# Side-chain changes in a minibinder against a Terriglobia DUF1801 protein

## The starting design

The starting design is a helical minibinder of 94 residues, set against a DUF1801 domain-containing protein from Terriglobia. All structures and binding outcomes here are computed, not measured.

Target sequence: MPAARKAPSKANADFKPVFAALQQILKPYEGRLKAVHDNPDYYYLETHEPTYKNRRMFFAAVRTGRNYVSYHLMPVYGIPELQKSISPALKKRMQGKACFNFTQVDEACFKELAALTKEGFAKFKNIKFI

Starting binder sequence: NKIYLERMRIAETFIKNYFEEGGKSLTDDQAVQLEFMYVKAMKKLAKDNPELQKKLEKAEKDILAIDKKATGKFKALEKQFKKLQKLAKEVLAQ

Co-folded model of the target and the binder:
Amino acid sequence: MPAARKAPSKANADFKPVFAALQQILKPYEGRLKAVHDNPDYYYLETHEPTYKNRRMFFAAVRTGRNYVSYHLMPVYGIPELQKSISPALKKRMQGKACFNFTQVDEACFKELAALTKEGFAKFKNIKFI
Amino acid sequence: NKIYLERMRIAETFIKNYFEEGGKSLTDDQAVQLEFMYVKAMKKLAKDNPELQKKLEKAEKDILAIDKKATGKFKALEKQFKKLQKLAKEVLAQ
């Protein structure tokens, strides 16, 4: 696992504002996506419609870990034009191709993540993944 | 239809990235879903081609069998992906 297994963290109160700000990016999509985890350390959205029987497509998640809060965004993982558009500043926070790690609120990076999320959602909707 | 071509390309990109990262970003169960998405897009593109439909239905059954494995899903999915890429070339060449 690239992160410390994303276990709930008791360690750092400073991560609560980071989690809340990142979760706020995803909250507008609740309803159009299904929140299958929704607790203070883990917010996880997937599609309502199954892609195969009882399985649904992961869309995005925010998770508080031991060392950082991670933002996972599947559209970046599958859409090369989104991956290519990521700024140098946001790339410094990337782990792998779809995970972005933060230890503090970063307004510019969070604005960029919000824009990537909006574009990714629109793309998935246009090709009927959602 | 162009929508299904785009879905096929995106599914392939997801799967390539999954194997490039050694399966670290997704569970094996999520990767099974990506291979089903790939086949489903191909089935839509090949809806008027009965011979490709038979091959794609067999590919679906093979993915279902992989889904039921208790262990070894990663390697089985990688082997299946190579077969799916070959089918994708046939679908695009029709």
């Amino acid at each position: 696992m690239p992160a410390a297994r994303k276990a709930p963290s008791k360690a750092n109160a400073d991560f609560k504002p980071v989690f809340a700000a990142l979760q706020q990016i995803l909250k507008p999509y609740e309803g159009r996506l299904k929140a299958v985890h929704d607790n203070p350390d883990y917010y996880y959205l997937e599609t309502h419609e199954p892609t195969y029987k009882n399985r649904r497509m992961f869309f995005a998640a925010v998770r508080t870990g031991r060392n950082y809060v991670s933002y996972h965004l599947m559209p970046v993982y599958g859409i090369p034009e989104l991956q290519k558009s990521i700024s140098p500043a946001l790339k410094k926070r990337m782990q792998g191709k779809a995970c972005f790690n933060f230890t503090q609120v970063d307004e510019a990076c969070f604005k960029e993540l919000a824009a990537l999320t909006k574009e990714g959602f629109a793309k998935f909707k246009n090709i009927k993944f959602i | 239809n162009k929508i299904y071509l785009e879905r096929m390309r995106i599914a392939e990109t997801f799967i390539k990235n999954y194997f490039e990262e050694g399966g670290k970003s997704l569970t094996d169960d999520q990767a099974v879903q990506l291979e089903f998405m790939y086949v489903k897009a191909m089935k839509k593109l090949a809806k008027d081609n009965p011979e490709l439909q038979k091959k794609l239905e067999k590919a679906e059954k093979d993915i279902l069998a992989i889904d039921k494995k208790a262990t070894g899903k990663f390697k089985a999915l990688e082997k299946q992906f190579k077969k799916l890429q070959k089918l994708a070339k046939e679908v695009l060449a029709q």

Binder helix 1 runs from the target's I127, K128 and F129, past its M74, Y77 and G78, to its K97. Helix 2 lies along the target loop containing T51, Y52 and R55, which helix 3 also reaches. Each candidate makes one change to the template, the best design up to that point.

## K24L

Binder K24, in the loop after helix 1, only grazes target M1 and P2. Modelling indicates that K24L leaves the interface about as strong as before. Leucine finds no steady partner, so this peripheral position probably contributes little with either side chain. The template keeps K24.

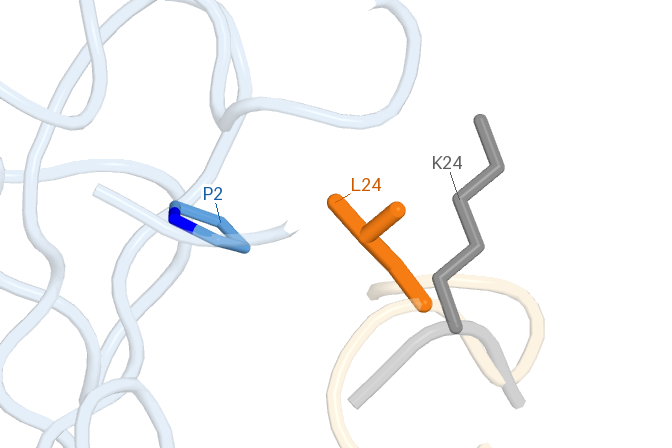
K24L near target P2, with the old side chain in gray, the new one in orange and the target in blue. Only one of the repeated predictions is pictured each time, with dashes for its possible hydrogen bonds; the text counts only contacts that most of the models share.

## D29T

Binder D29, in helix 2, makes marginal contact with target R55. The D29T candidate is predicted to be on par with the template. Threonine rests against R55, but any benefit may be offset by removing a negative charge near that arginine. The change is not retained.

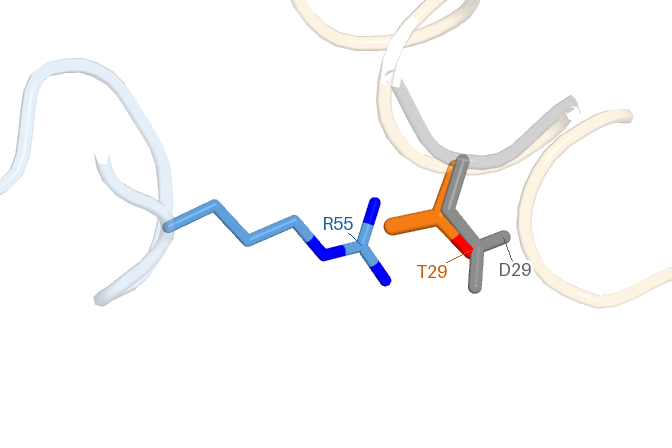
D29T beside target R55.

## N17I

Binder N17, in helix 1, lies against target Y77 and K97 and hydrogen-bonds to both, including the Y77 backbone. With N17I, the binder's predicted hold loosens sharply. Isoleucine still touches both residues but forms none of those bonds, and the salt bridge from binder E20 to target K97 disappears. The site appears to need a polar group that a hydrocarbon side chain cannot supply. N17 stays.

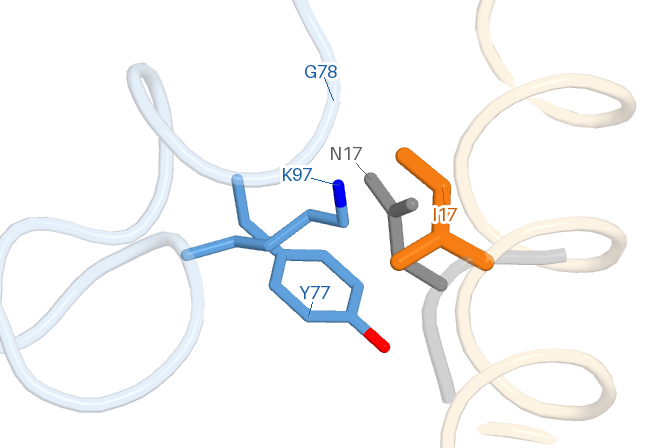
N17I with target Y77, G78 and K97.

## I10A

Binder I10, in helix 1, sits against target G78 and F129. Relative to the template, predicted binding deteriorates with I10A. Alanine reaches F129 but not G78, and binder E6 loses its salt bridge to target K123. Glycine leaves the target backbone exposed, and a methyl group is probably too small to cover it. The template keeps I10.

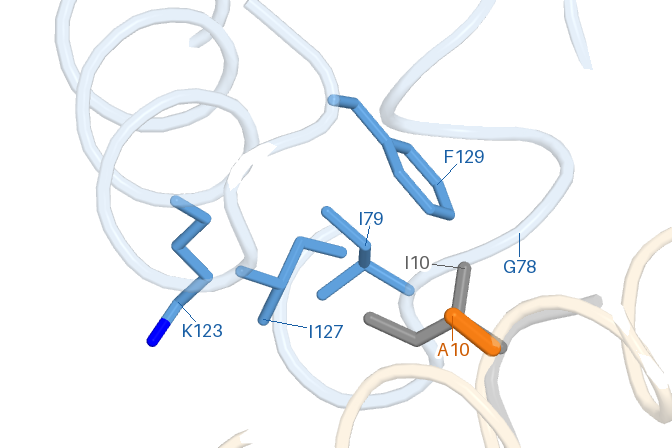
I10A among target G78, I79, K123, I127 and F129.

## F14Y

Binder F14, in helix 1, contacts target M74, Y77, G78 and F124. The model suggests that F14Y preserves the strength of the interface. The added hydroxyl hydrogen-bonds to the backbone of target M74, while contact with F124 is lost. These effects may cancel, and the change is set aside.

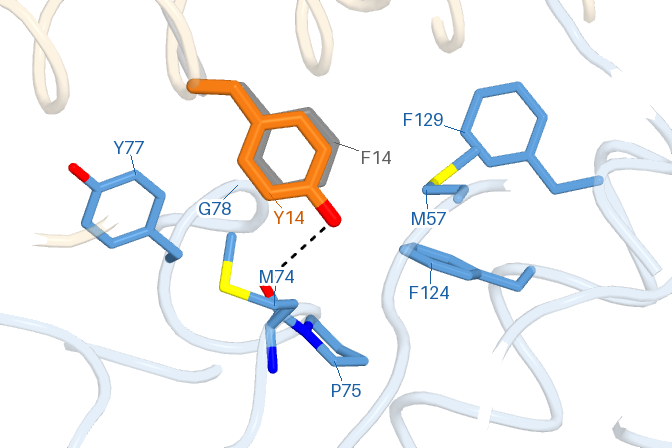
F14Y among target M57, M74, P75, Y77, G78, F124 and F129.

## M37Q

Binder M37, in helix 2, touches target T51, M57 and F129. The M37Q candidate is expected to bind about as tightly as the template. Glutamine keeps T51 and F129 but gives up M57, which suggests that a polar side chain of similar length can serve here. M37 remains.

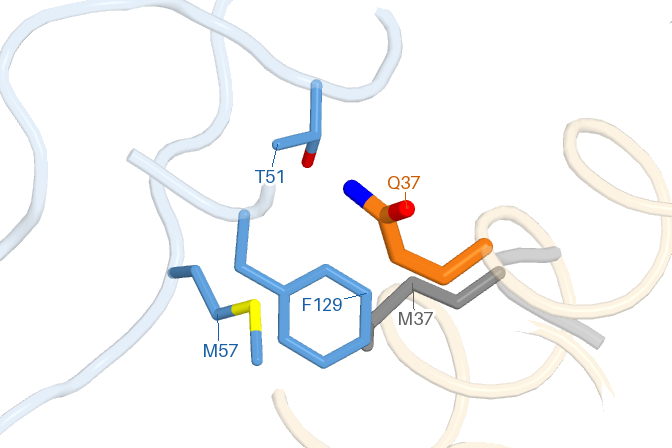
M37Q with target T51, M57 and F129.

## E20D

Binder E20, in helix 1, forms a salt bridge with target K97. With E20D, the computed hold on the target is essentially unchanged. The shorter aspartate hardly reaches K97, so the bridge seems dispensable, as exposed ion pairs often are. The template keeps E20.

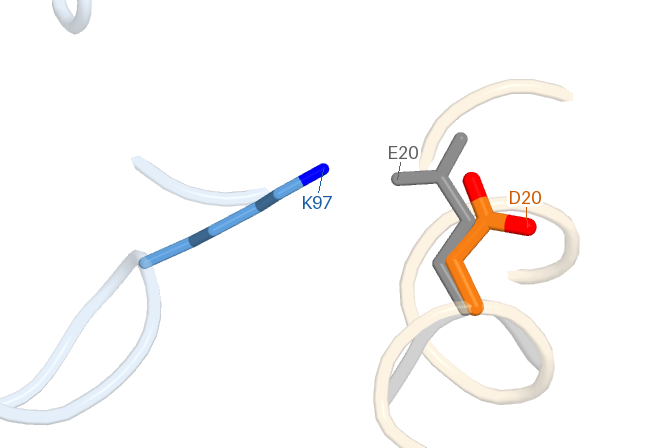
E20D beside target K97.

## E21V

Binder E21, late in helix 1, lies against target Y77, G96 and K97, hydrogen-bonding to Y77 and the K97 backbone. Compared with the template, E21V lowers predicted binding. Valine only brushes Y77 and makes neither bond. The position likely needs both the reach and the polar tip of glutamate, and E21 stays.

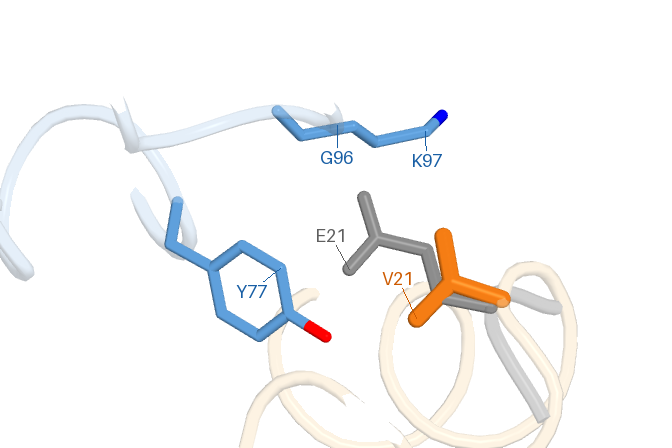
E21V with target Y77, G96 and K97.

## Y18A

Binder Y18, in helix 1, hydrogen-bonds to target Y77 through its own backbone. Modelling indicates that Y18A weakens the interface. The backbone bond survives, so the residue's direct contacts do not explain the result. Binder E21 does lose some contact with target K97, and the ring may help hold this end of the helix in place. Y18 is kept.

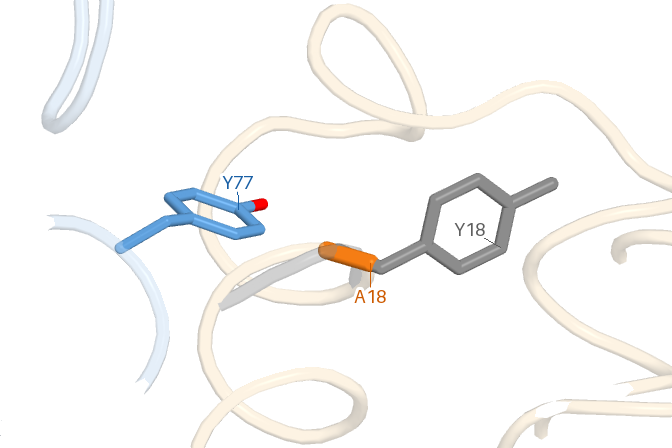
Y18A beside target Y77.

## D29W

This candidate puts tryptophan in place of binder D29, the helix 2 residue at the fringe of target R55. D29W is predicted to bind about as well as the template. The indole lies against R55 and binder V32 meets target Y52, but the bonds from binder Q30 to target Y44 and binder D67 to target R55 are lost. As with threonine, added contact at this position brings no net gain. D29 remains.

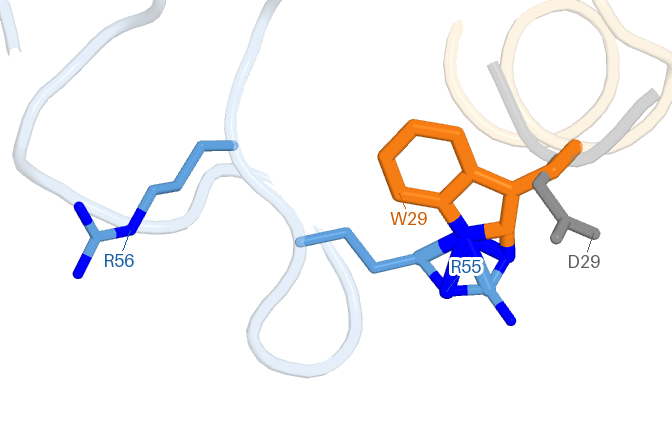
D29W with target R55 and R56.

## D67Y

Binder D67, in helix 3, forms a salt bridge with target R55. With D67Y, the predicted hold on the target tightens. Tyrosine itself makes only faint contact with R55 in this candidate, so the cause may be indirect. In helix 2, Q30 gains contact with target F58, and Q33 and F36 engage target T51. In helix 1, E6 loses target K123 and R7 loses its bond to the target I127 backbone.

A small shift in how the binder sits could account for the gain, although these contacts do not settle the matter. The D67Y candidate becomes the template.

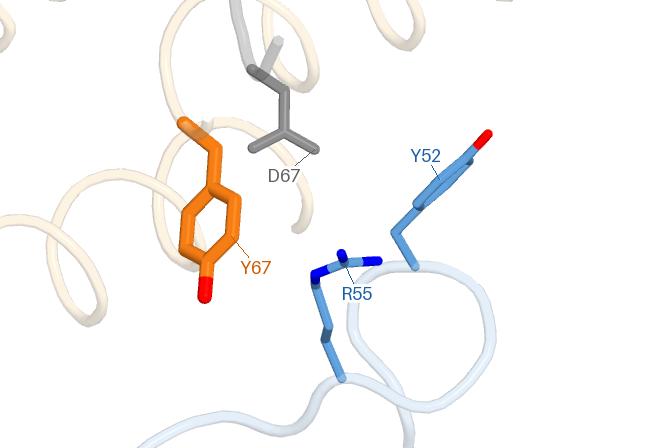
D67Y with target Y52 and R55.

## F14V

In the new template, binder F14 touches target M57, M74, Y77, G78 and F124. Relative to that template, predicted binding improves with F14V. Valine contacts only M74 and Y77, but further along helix 1, I10 reaches target I79, and R7 meets target K128 and regains its bond to the I127 backbone. Helix 2 gives up some contact with target T51, R55 and M57.

Since phenylalanine and tyrosine perform alike, one reading is that either ring is bulkier than ideal and valine lets helix 1 seat better. F14V joins D67Y in the template.

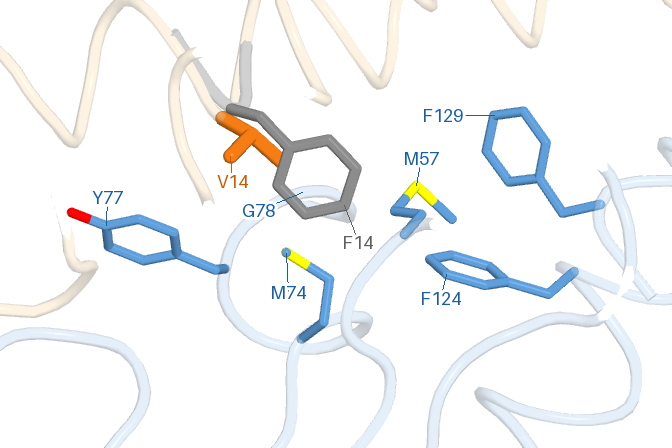
F14V among target M57, M74, Y77, G78, F124 and F129.

## Q30I

Binder Q30, in helix 2, hydrogen-bonds to target Y44 and rests against target F58. The model suggests that Q30I weakens the interface. Isoleucine keeps the F58 contact but cannot bond to the tyrosine. That is the likely cost, although D29W lost the same bond on the earlier template without a net penalty. Q30 stays.

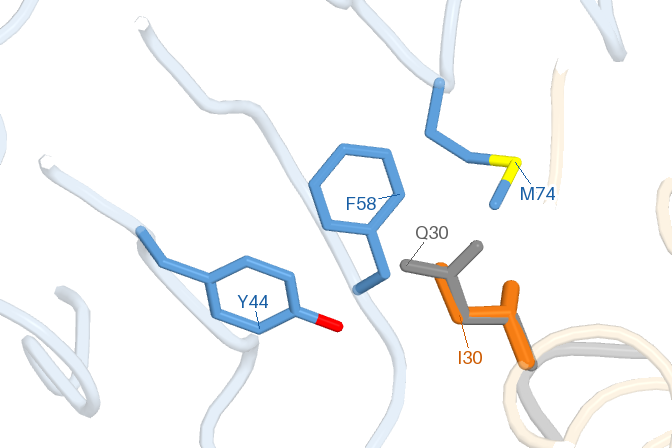
Q30I with target Y44, F58 and M74.

## T13I

Binder T13, in helix 1, sits against target G78 and P80. The T13I candidate is expected to be on par with the template. Isoleucine covers the same residues, and binder I10 gains target F129 while binder R7 loses its backbone bonds to target I127 and K128. Either β-branched side chain appears to fit, and T13 is kept.

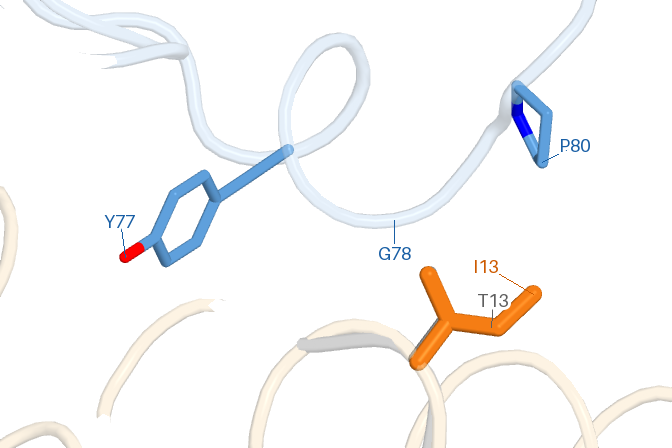
T13I with target Y77, G78 and P80.

## I3M

Binder I3, at the start of helix 1, contacts target I127 and K128. With I3M, the modelled hold on the target stays about the same. Methionine touches the same partners, suggesting that this edge accepts nonpolar side chains of different shapes. The template keeps I3.

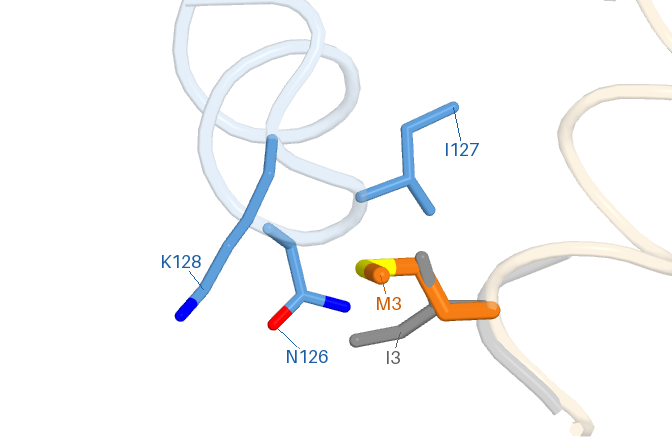
I3M with target N126, I127 and K128.

## N17K

Binder N17 still lies against target Y77 and K97 in this template, hydrogen-bonding to both. Relative to the template, predicted binding declines with N17K. Lysine retains a bond to the Y77 backbone but loses K97, and the bridge from binder E20 to K97 also breaks. Repulsion between the two lysines may contribute. Taken with N17I, the result points to asparagine's compact amide, which both donates and accepts hydrogen bonds, as the better match. N17 stays.

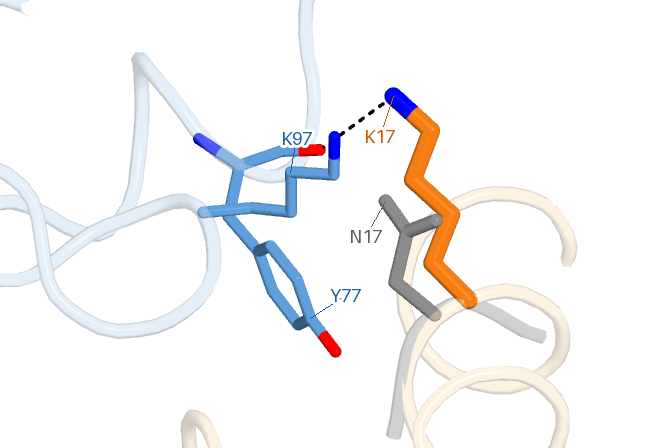
N17K with target Y77 and K97.

## The final design

The best design overall carries D67Y and F14V and is predicted to bind far better than the starting design. Its interface is modelled with confidence. In this structure, binder Y67 lies against target R55 and hydrogen-bonds to it, and binder R7 and K40 form salt bridges with target E49.

Final binder sequence: NKIYLERMRIAETVIKNYFEEGGKSLTDDQAVQLEFMYVKAMKKLAKDNPELQKKLEKAEKDILAIYKKATGKFKALEKQFKKLQKLAKEVLAQ

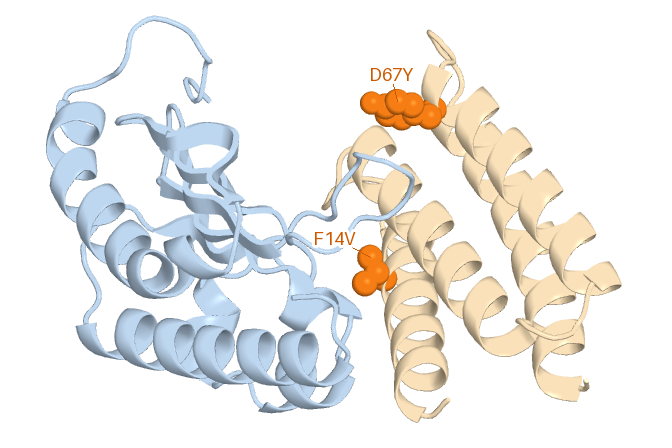
The final complex, with the target in pale blue, the binder in pale orange and the side chains that differ from the start as orange spheres.

## What this target wants from a binder

The predictions favor precise polar contacts around target Y77 and K97, supplied by asparagine at binder position 17 and glutamate at 21. They also favor keeping tyrosine at 18, possibly as structural support, and glutamine at 30 for target Y44 and F58.

Along the target's M74 to I79 stretch, side-chain size appears to matter. Binder position 10 prefers isoleucine to alanine, whereas position 14 prefers compact valine to an aromatic ring. Near target R55, tyrosine at binder position 67 is favored over aspartate, despite the loss of a salt bridge. Binder positions 3, 13, 20, 24, 29 and 37 tolerate the changes tried, without a predicted gain.

The changes to avoid are those that put branched hydrocarbons in place of the hydrogen-bonding side chains at binder positions 17, 21 and 30, lysine at 17 next to target K97, or alanine at 10 or 18.